# Substitutions in a minibinder against a bacterial inosine/xanthosine triphosphatase

Target, a bacterial inosine/xanthosine triphosphatase: MDIYIASENPAKVAAVKQLFRPEDHYNVIAKPVSSGVSAQPGSEEETLKGAVNRAHTLVHQFGAPVGIGLEGGITELGGVMYLCNWGALAVESGAFFTAGGARIPLPDEVSVLIKKGEELGDVIDQYASRSGVRYREGTVGVLTGGAVTRDDMFAHVVKLLFGQWKRNL

Starting binder, 67 residues: HDDDDDDSRRSSDSQMLLEMAQEYMQQAEEIMERAGGSGLSEKDRRVVAVAMNIAQFFLRLYLRSQQ

The site on the target combines a helical stretch from Glu45 to His60 with strand and loop residues from Ala90 to Thr98. The binder's first helix lies mainly along the target's Glu45, Glu46, Lys49, Asn53 and His56. Its second helix reaches the target's Leu48, Val52, His56, His60, Glu92, Gly94, Phe96 and Thr98.

All structures and binding effects here are computed, and none has been measured. Each design is made from the incumbent, the best design so far, and compared with it. Substitutions always refer to the binder.

## 1. p.Asp13Leu and p.Tyr24Phe

The variant carrying p.Asp13Leu and p.Tyr24Phe is predicted to underperform the incumbent by a wide margin. In the starting binder's first helix, Asp13 hydrogen-bonds to target Ser43 and lies against the like-charged Glu45, while Tyr24 hydrogen-bonds to target Asn53 and rests on His56. Neither new side chain can make those bonds. Their loss may matter, but the variant has no reliable pose and the two effects cannot be separated.

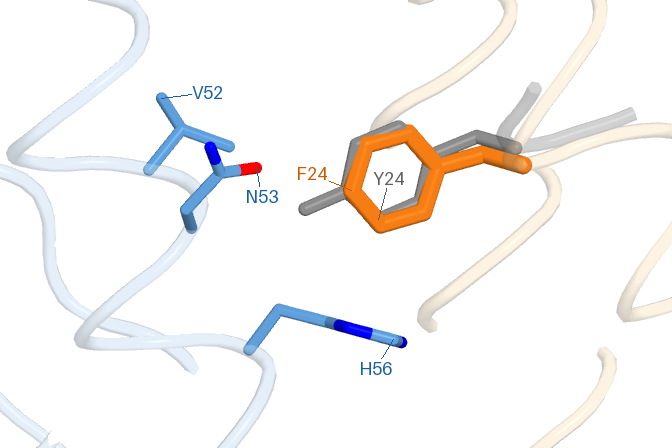
Close-up of p.Tyr24Phe with target Val52, Asn53 and His56, showing the old side chain in gray, the new one in orange and target residues in blue. In every panel, a dashed line is a polar contact in that particular model; the text follows the consensus of the predictions, so the two can differ.

## 2. p.Asp6Ser, p.Gln27Arg, p.Ile31Trp and p.Ile54Thr

In the modelling, p.Asp6Ser, p.Gln27Arg, p.Ile31Trp and p.Ile54Thr together appear to compromise binding. Binder Asp6 sits near the like-charged target Glu76, and Gln27 and Ile31 only graze the target's histidines. Binder Ile54 is more deeply engaged, against target Val52, His56 and Phe96. A smaller, polar threonine plausibly suits that patch less well, although the pose is too uncertain to check.

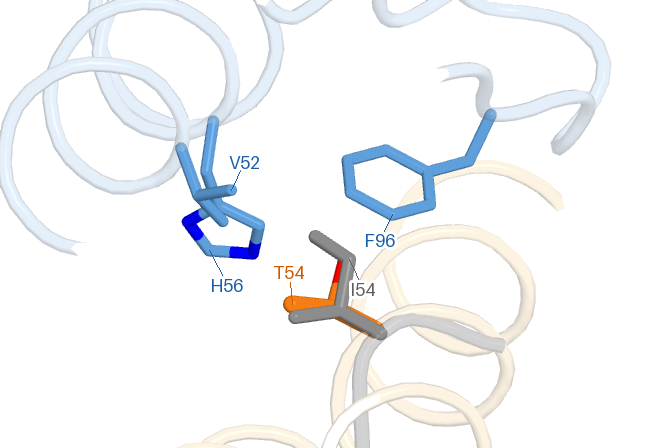
Close-up of p.Ile54Thr with target Val52, His56 and Phe96.

## 3. p.Ile31Thr, p.Asn53Tyr, p.Phe57Thr and p.Phe58Val

Benchmarked against the incumbent, the variant with p.Ile31Thr, p.Asn53Tyr, p.Phe57Thr and p.Phe58Val ranks lower for predicted binding. Binder Ile31 is peripheral, but binder Asn53 hydrogen-bonds to the backbone of target Gly94. Of the two phenylalanines, Phe57 covers target Leu48, Phe96 and Thr98, and Phe58 covers Leu48 and Val52. No dependable pose emerges. Shrinking both rings probably gives up nonpolar contact, though any of the four changes could contribute.

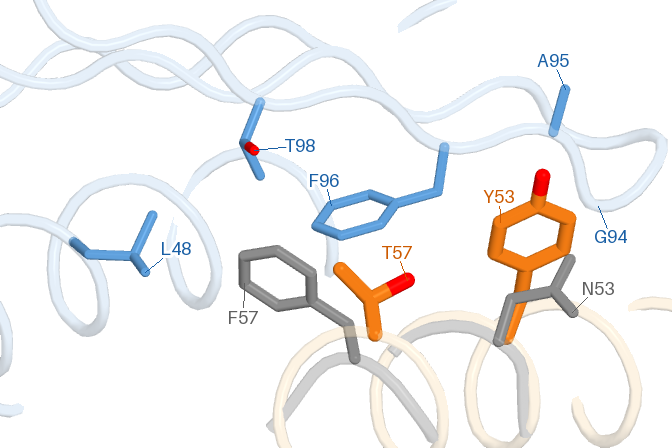
Close-up of p.Asn53Tyr and p.Phe57Thr with target Leu48, Gly94, Ala95, Phe96 and Thr98.

## 4. p.Asp2Phe

Predicted binding after p.Asp2Phe is on par with that of the incumbent. Position 2, at the start of the first helix, has no lasting contact with the target as either residue. Elsewhere, binder Met16 picks up target Glu45 and binder Gln27 hydrogen-bonds to target His56, with no evident benefit. The starting binder remains the incumbent.

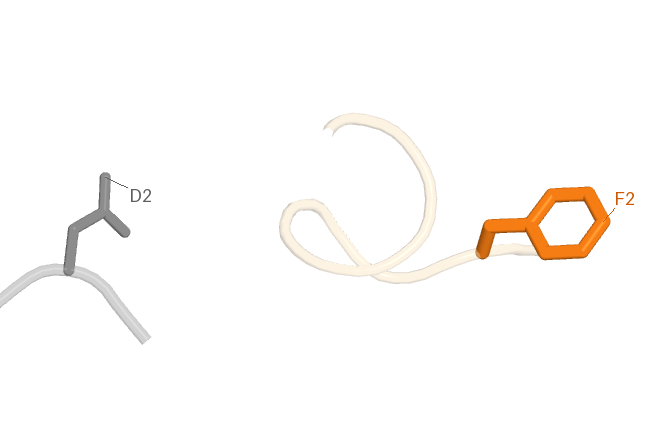
Close-up of p.Asp2Phe, with the old binder laid onto the new pose and no target residue near enough to draw.

## 5. p.Leu17Tyr

The p.Leu17Tyr mutant is classed as affinity-reducing in the prediction. Binder Leu17 rests against target Glu45, and with tyrosine there the complex cannot be placed with confidence. Because this substitution is made alone, the loss belongs to position 17. A compact aliphatic side chain may fit here better than a long aromatic one.

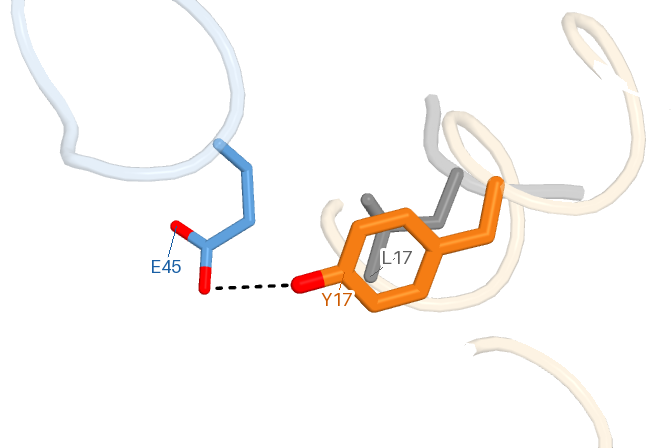
Close-up of p.Leu17Tyr with target Glu45.

## 6. p.Leu17Lys and p.Leu61Lys

With p.Leu17Lys and p.Leu61Lys, modelled binding gets much worse. Binder Leu17 contacts target Glu45, while Leu61 on the second helix just brushes target Leu48. Lysine might be expected to pair with the glutamate, but there is no trustworthy pose to show it. Charging two nonpolar positions could disturb the interface or the packing between the binder's own helices.

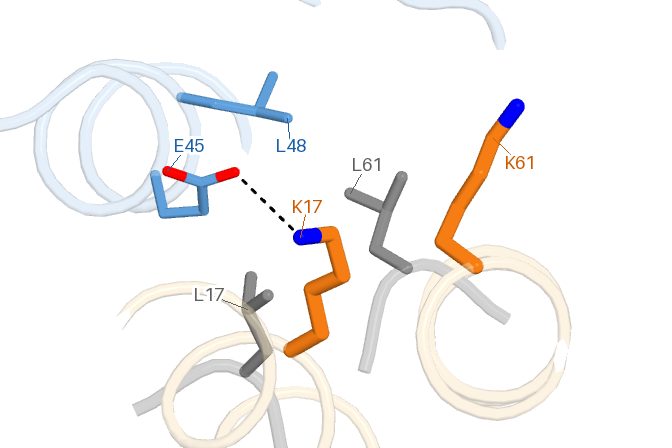
Close-up of p.Leu17Lys and p.Leu61Lys with target Glu45 and Leu48.

## 7. p.Met16Leu and p.Val50Leu

The variant with p.Met16Leu and p.Val50Leu far outperforms the incumbent in predicted binding. Binder Leu16 keeps the methionine's contacts with target Glu46 and Lys49 and adds Glu45. On the second helix, Val50 reaches only target Gly94, whereas Leu50 also meets His56, Val59 and Ala90.

The longer side chain seems to fill the space between the target's helix and strands. That makes position 50 the likelier source of the gain, though neither substitution is tested alone. Both are carried forward in the new incumbent.

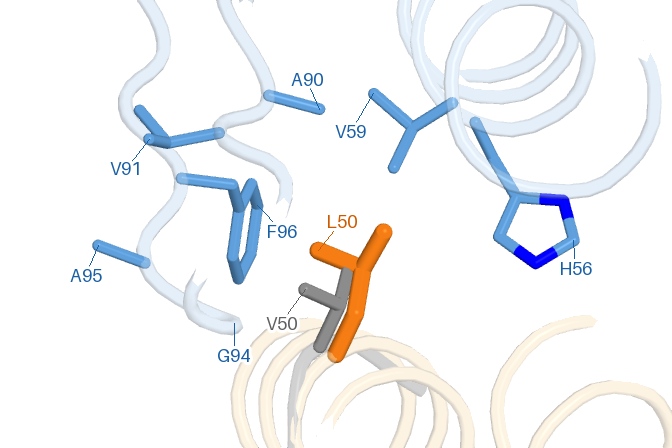
Close-up of p.Val50Leu with target His56, Val59, Ala90 and Gly94 and their neighbours.

## 8. p.Asp13Glu and p.Arg46Gln

According to the calculation, p.Asp13Glu with p.Arg46Gln appears to be neutral for binding. Binder Glu13 touches target Ser43 as well as Glu45 but, like aspartate, leaves a negative charge beside that glutamate. Binder Gln46 keeps the arginine's contact with target Glu92 and adds Ser93. The pair largely preserves the existing interactions and is not adopted.

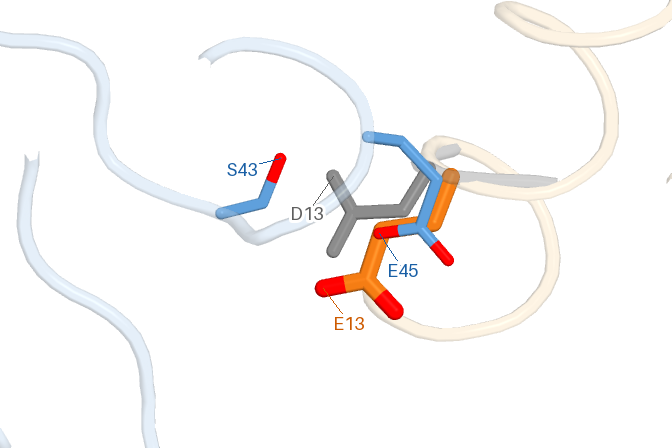
Close-up of p.Asp13Glu with target Ser43 and Glu45.

## 9. p.Ile54Ser

Set against the incumbent, the p.Ile54Ser variant ranks far lower for predicted binding. Binder Ile54 bridges Val52 and His56 on the target's helix and Phe96 on its strand. With serine, no convincing pose is found. This single substitution shows how much depends on the position, probably because a small hydroxyl side chain cannot replace the nonpolar bulk at the centre of the interface.

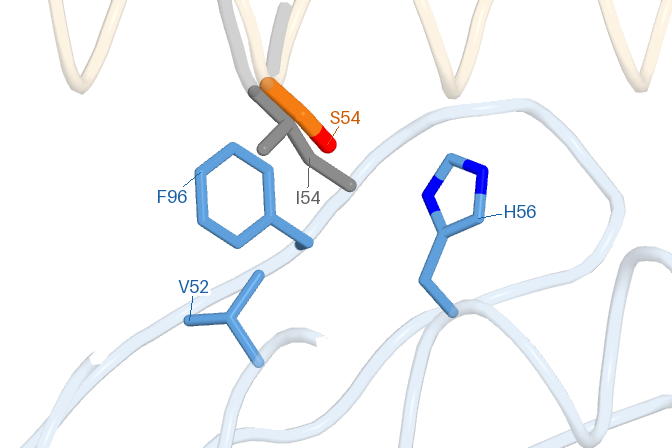
Close-up of p.Ile54Ser with target Val52, His56 and Phe96.

## 10. p.Arg9Gln, p.Leu16His, p.Met20Glu and p.Asn53Gln

Computed binding after p.Arg9Gln, p.Leu16His, p.Met20Glu and p.Asn53Gln is far worse than that of the incumbent. Binder position 9 loses a salt bridge to target Glu76 and a hydrogen bond to the Gly42 backbone. Position 16 lets go of target Glu45, Glu46 and Lys49. Binder Gln53 still bonds to the target's Gly94 backbone but no longer touches Phe96.

Binder Glu20 does gain a salt bridge with target Lys49 and a hydrogen bond to target Asn53. Whatever these exposed polar contacts are worth, they do not rescue the combination.

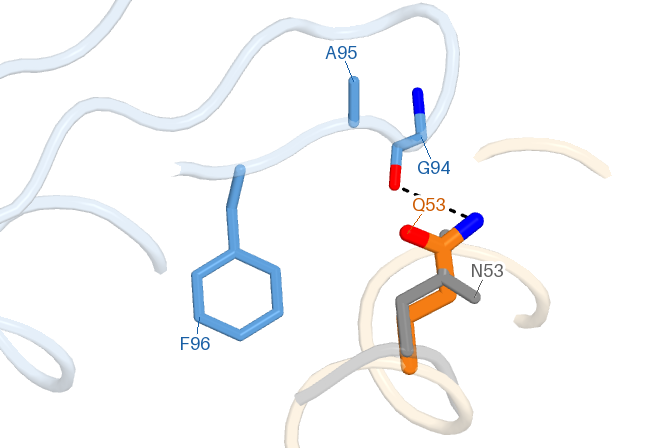
Close-up of p.Asn53Gln with target Gly94, Ala95 and Phe96.

## 11. p.Leu17Tyr

Made now alongside Leu16 and Leu50, p.Leu17Tyr is again classed as affinity-reducing in the model. This time the pose can be read, and binder Tyr17 lies against target Glu45 just as leucine does. The contacts do not explain the loss, but its recurrence in a second background strengthens the case for leucine.

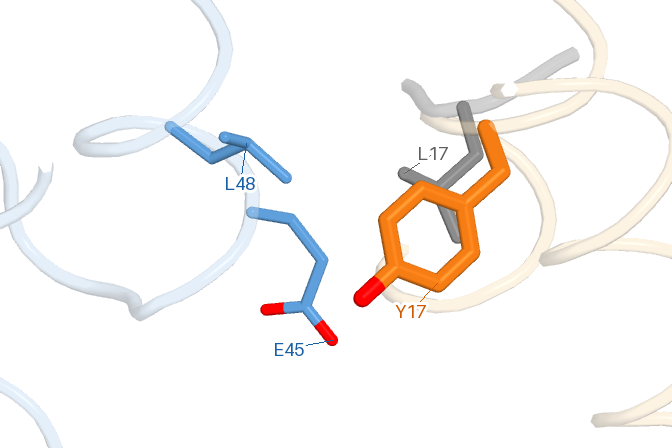
Close-up of p.Leu17Tyr with target Glu45 and Leu48.

## 12. p.Leu50Phe

When it comes to p.Leu50Phe, predicted binding drops sharply. Binder Phe50 touches the same target residues as leucine: His56, Val59, Ala90 and Gly94. Binder Glu23 even gains a salt bridge with target Lys49. Since no partner is lost at position 50, the problem may be shape, with a rigid ring fitting poorly in a space that suits a branched aliphatic chain.

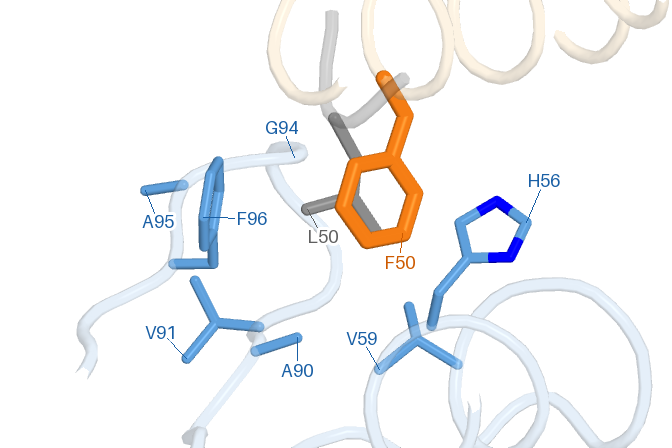
Close-up of p.Leu50Phe with target His56, Val59, Ala90 and Gly94 and their neighbours.

## 13. p.Asp13Ala, p.Leu16Ser, p.Tyr24Ala and p.Ala49Gln

The variant with p.Asp13Ala, p.Leu16Ser, p.Tyr24Ala and p.Ala49Gln is expected to bind far less well than the incumbent. Binder Ala13 stays against target Glu45 without the charge conflict. However, Ser16 loses target Glu45, Glu46 and Lys49, Ala24 loses target Asn53 and His56, and Gln49 gives up a faint touch on target Gly94.

Binder Met20, Glu23 and Gln27 find new contacts with target Glu45, Lys49 and His56, respectively. These apparently cannot make up for stripping two substantial side chains from the first helix.

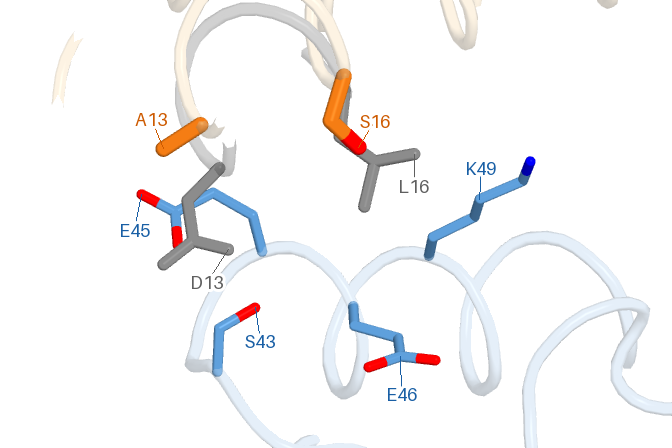
Close-up of p.Asp13Ala and p.Leu16Ser with target Ser43, Glu45, Glu46 and Lys49.

## 14. p.Asp13Ala and p.Phe57Pro

In the prediction, p.Asp13Ala with p.Phe57Pro appears to compromise binding. Binder Ala13 again touches target Glu45, but Pro57 loses the ring's contacts with target Leu48, Phe96 and Thr98. Binder Asn53 also leaves target Phe96, while Met20 and Tyr24 gain target Val52 and Glu23 pairs with target Lys49. Proline is the likelier cause, since it removes aromatic surface and tends to disrupt a helix.

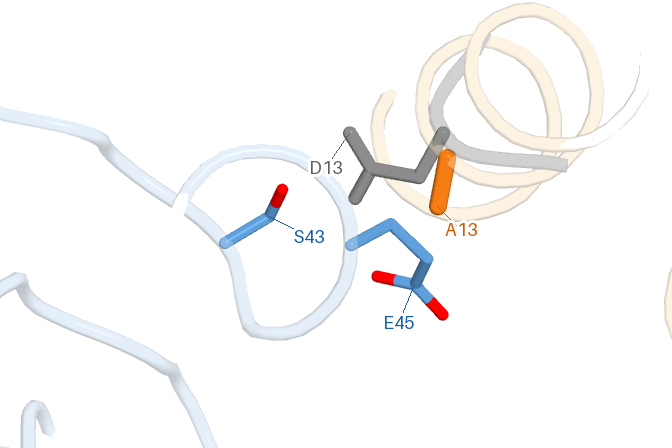
Close-up of p.Asp13Ala with target Ser43 and Glu45.

## 15. p.Val47Leu

Benchmarked against the incumbent, the p.Val47Leu variant ranks higher for predicted binding. Both valine and leucine at this second-helix position rest on target His60, so no new partner accounts for the gain. Leucine may fit more closely, and it generally favors a helix more than valine does. The substitution is carried forward in the new incumbent.

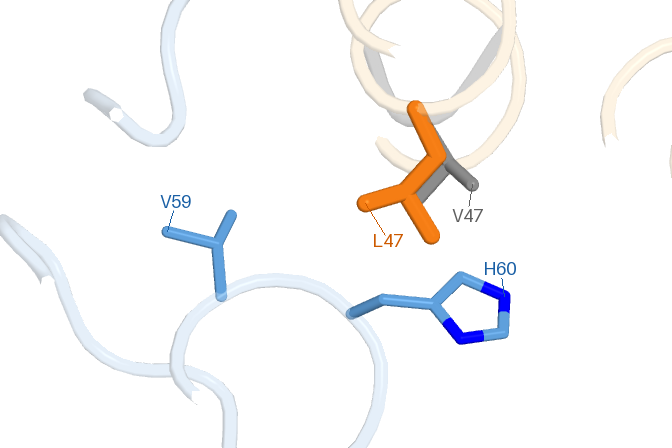
Close-up of p.Val47Leu with target Val59 and His60.

## 16. p.Asp13Tyr and p.Leu50Trp

Modelled binding after p.Asp13Tyr and p.Leu50Trp is much worse than that of the incumbent. Large rings replace binder Asp13, beside target Ser43 and Glu45, and binder Leu50, among target His56, Val59, Ala90 and Gly94. The resulting pose is unreliable. Crowding at position 50 would agree with the phenylalanine result, although the tyrosine may also contribute.

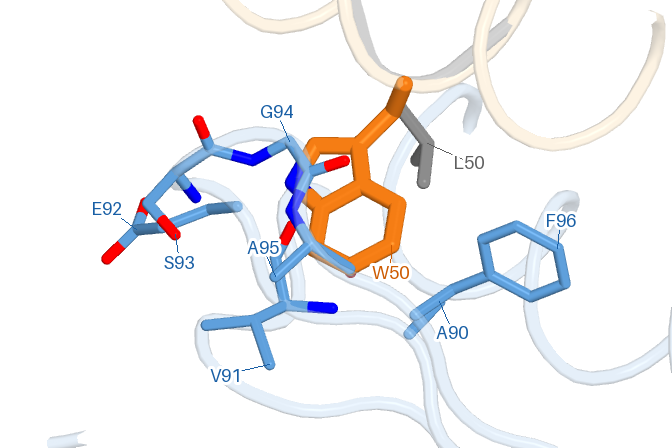
Close-up of p.Leu50Trp, with the variant laid onto the earlier design's pose, beside target Ala90 through Phe96.

## 17. p.Met20Asn, p.Glu23Val, p.Ile54Ser and p.Phe58Met

The mutant combining p.Met20Asn, p.Glu23Val, p.Ile54Ser and p.Phe58Met is classed as strongly affinity-reducing by prediction. In the incumbent, binder Met20 lies on target Lys49, which Glu23 only skims. Binder Ile54 and Phe58 together cover target Leu48, Val52, His56 and Phe96. The variant has no credible pose. Serine at position 54 already causes a large predicted loss alone, so little can be learned about the other three changes.

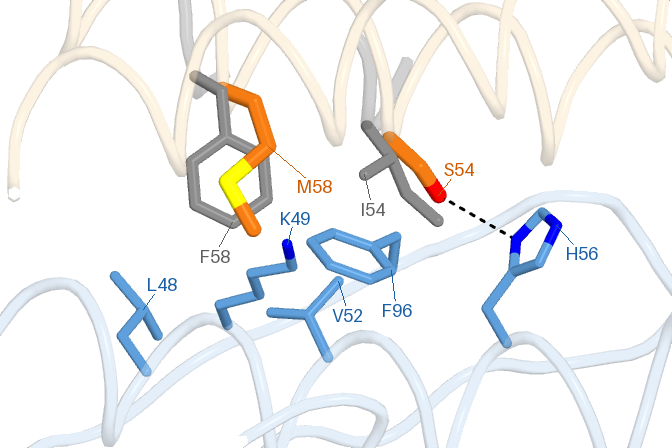
Close-up of p.Ile54Ser and p.Phe58Met with target Leu48, Lys49, Val52, His56 and Phe96.

## 18. p.Ser8Glu, p.Asp13Ala, p.Gln27Ile and p.Phe58Trp

With p.Ser8Glu, p.Asp13Ala, p.Gln27Ile and p.Phe58Trp, computed binding gets better. Binder position 8 has no stable target contact before or after. Ala13 gives up the hydrogen bond to target Ser43 but removes the negative charge next to Glu45. Ile27 trades a hydrogen bond to target His56 for packing against it. Trp58 keeps target Leu48 and Val52 and extends to Lys49.

Less repulsion and broader nonpolar contact are both plausible explanations, and no substitution can be credited alone. All four pass into the new incumbent.

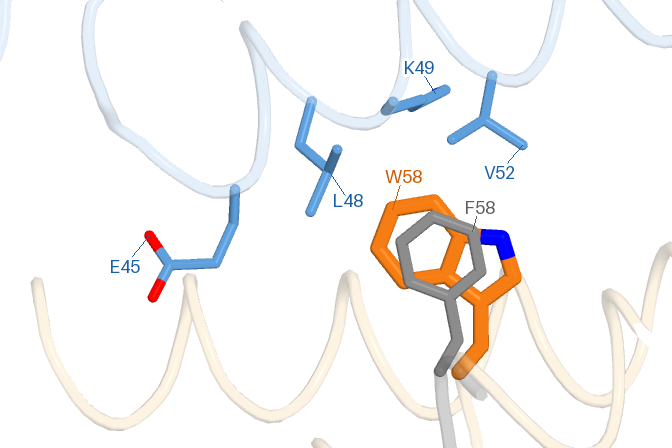
Close-up of p.Phe58Trp with target Glu45, Leu48, Lys49 and Val52.

## 19. p.Ala13Pro, p.Tyr24Phe, p.Ile54Thr and p.Leu61Gln

The variant with p.Ala13Pro, p.Tyr24Phe, p.Ile54Thr and p.Leu61Gln is predicted to fall far short of the incumbent. Binder Pro13 still meets target Glu45 but may strain the first helix. Phe24 keeps target His56 and gains Val52, at the cost of the hydrogen bond to target Asn53. Thr54 keeps target His56 and Phe96 and hydrogen-bonds to the histidine, but loses Val52.

Binder Gln61 loses a slight contact with target Leu48, and binder Ile31 comes off target His60. The blame cannot be divided, though the result again fits a need for nonpolar bulk at position 54.

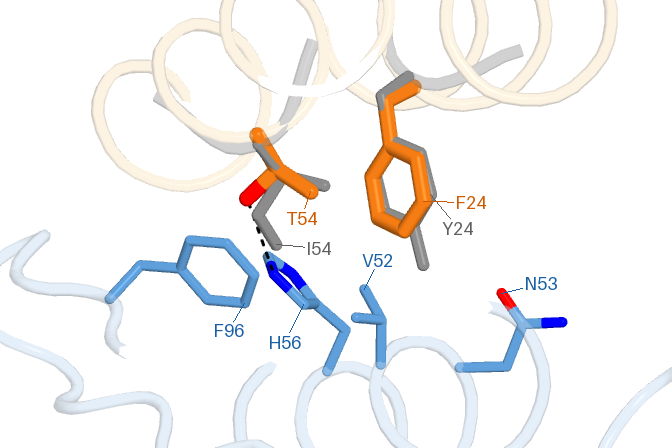
Close-up of p.Ile54Thr and p.Tyr24Phe with target Val52, Asn53, His56 and Phe96.

## The resulting binder and what the target favors

Design 18 is the best overall, with a confidently modelled interface and far better predicted binding than the starting binder. It carries p.Ser8Glu, p.Asp13Ala, p.Met16Leu, p.Gln27Ile, p.Val47Leu, p.Val50Leu and p.Phe58Trp.

Final sequence: HDDDDDDERRSSASQLLLEMAQEYMQIAEEIMERAGGSGLSEKDRRLVALAMNIAQFWLRLYLRSQQ

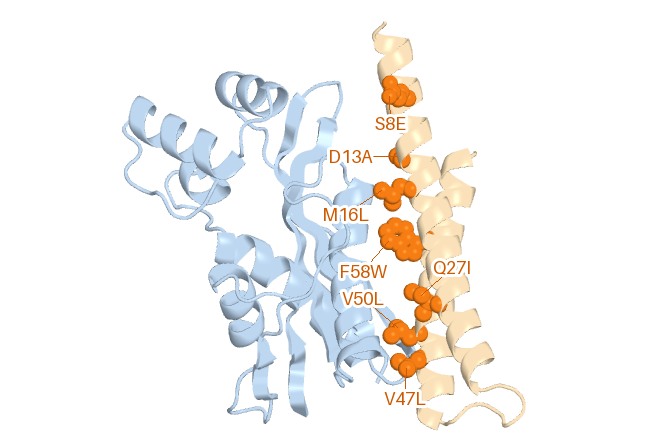
The whole final complex, with the target in pale blue, the binder in pale orange and side chains that differ from the start as orange spheres.

The predictions favor a closely fitted, mostly nonpolar face on the binder's second helix. They support isoleucine at position 54, against target Val52, His56 and Phe96, and leucine at 50, between the target's helix and strands. Leucine is also preferred to valine at 47, which rests on target Val59 in the final model. Aromatic rings at 57 and 58 cover the surface around target Leu48, although their support comes only from combined substitutions. At the edge, binder Asn53 bonds to the target's Gly94 backbone and binder Arg46 lies on the Glu92–Ser93 loop.

On the first helix, the favored design sets Leu16, Leu17 and Met20 against the target's Glu45, Glu46 and Lys49, with an uncharged Ala13 beside Glu45. Binder Tyr24 keeps its hydrogen bond to target Asn53, while Ile27 and Ile31 cover target His56 and His60.

The predictions argue most directly against serine at 54, phenylalanine at 50 and tyrosine at 17. Less directly, they discourage prolines within the helices, polar replacements for the interface leucines, and giving up close packing while adding salt bridges.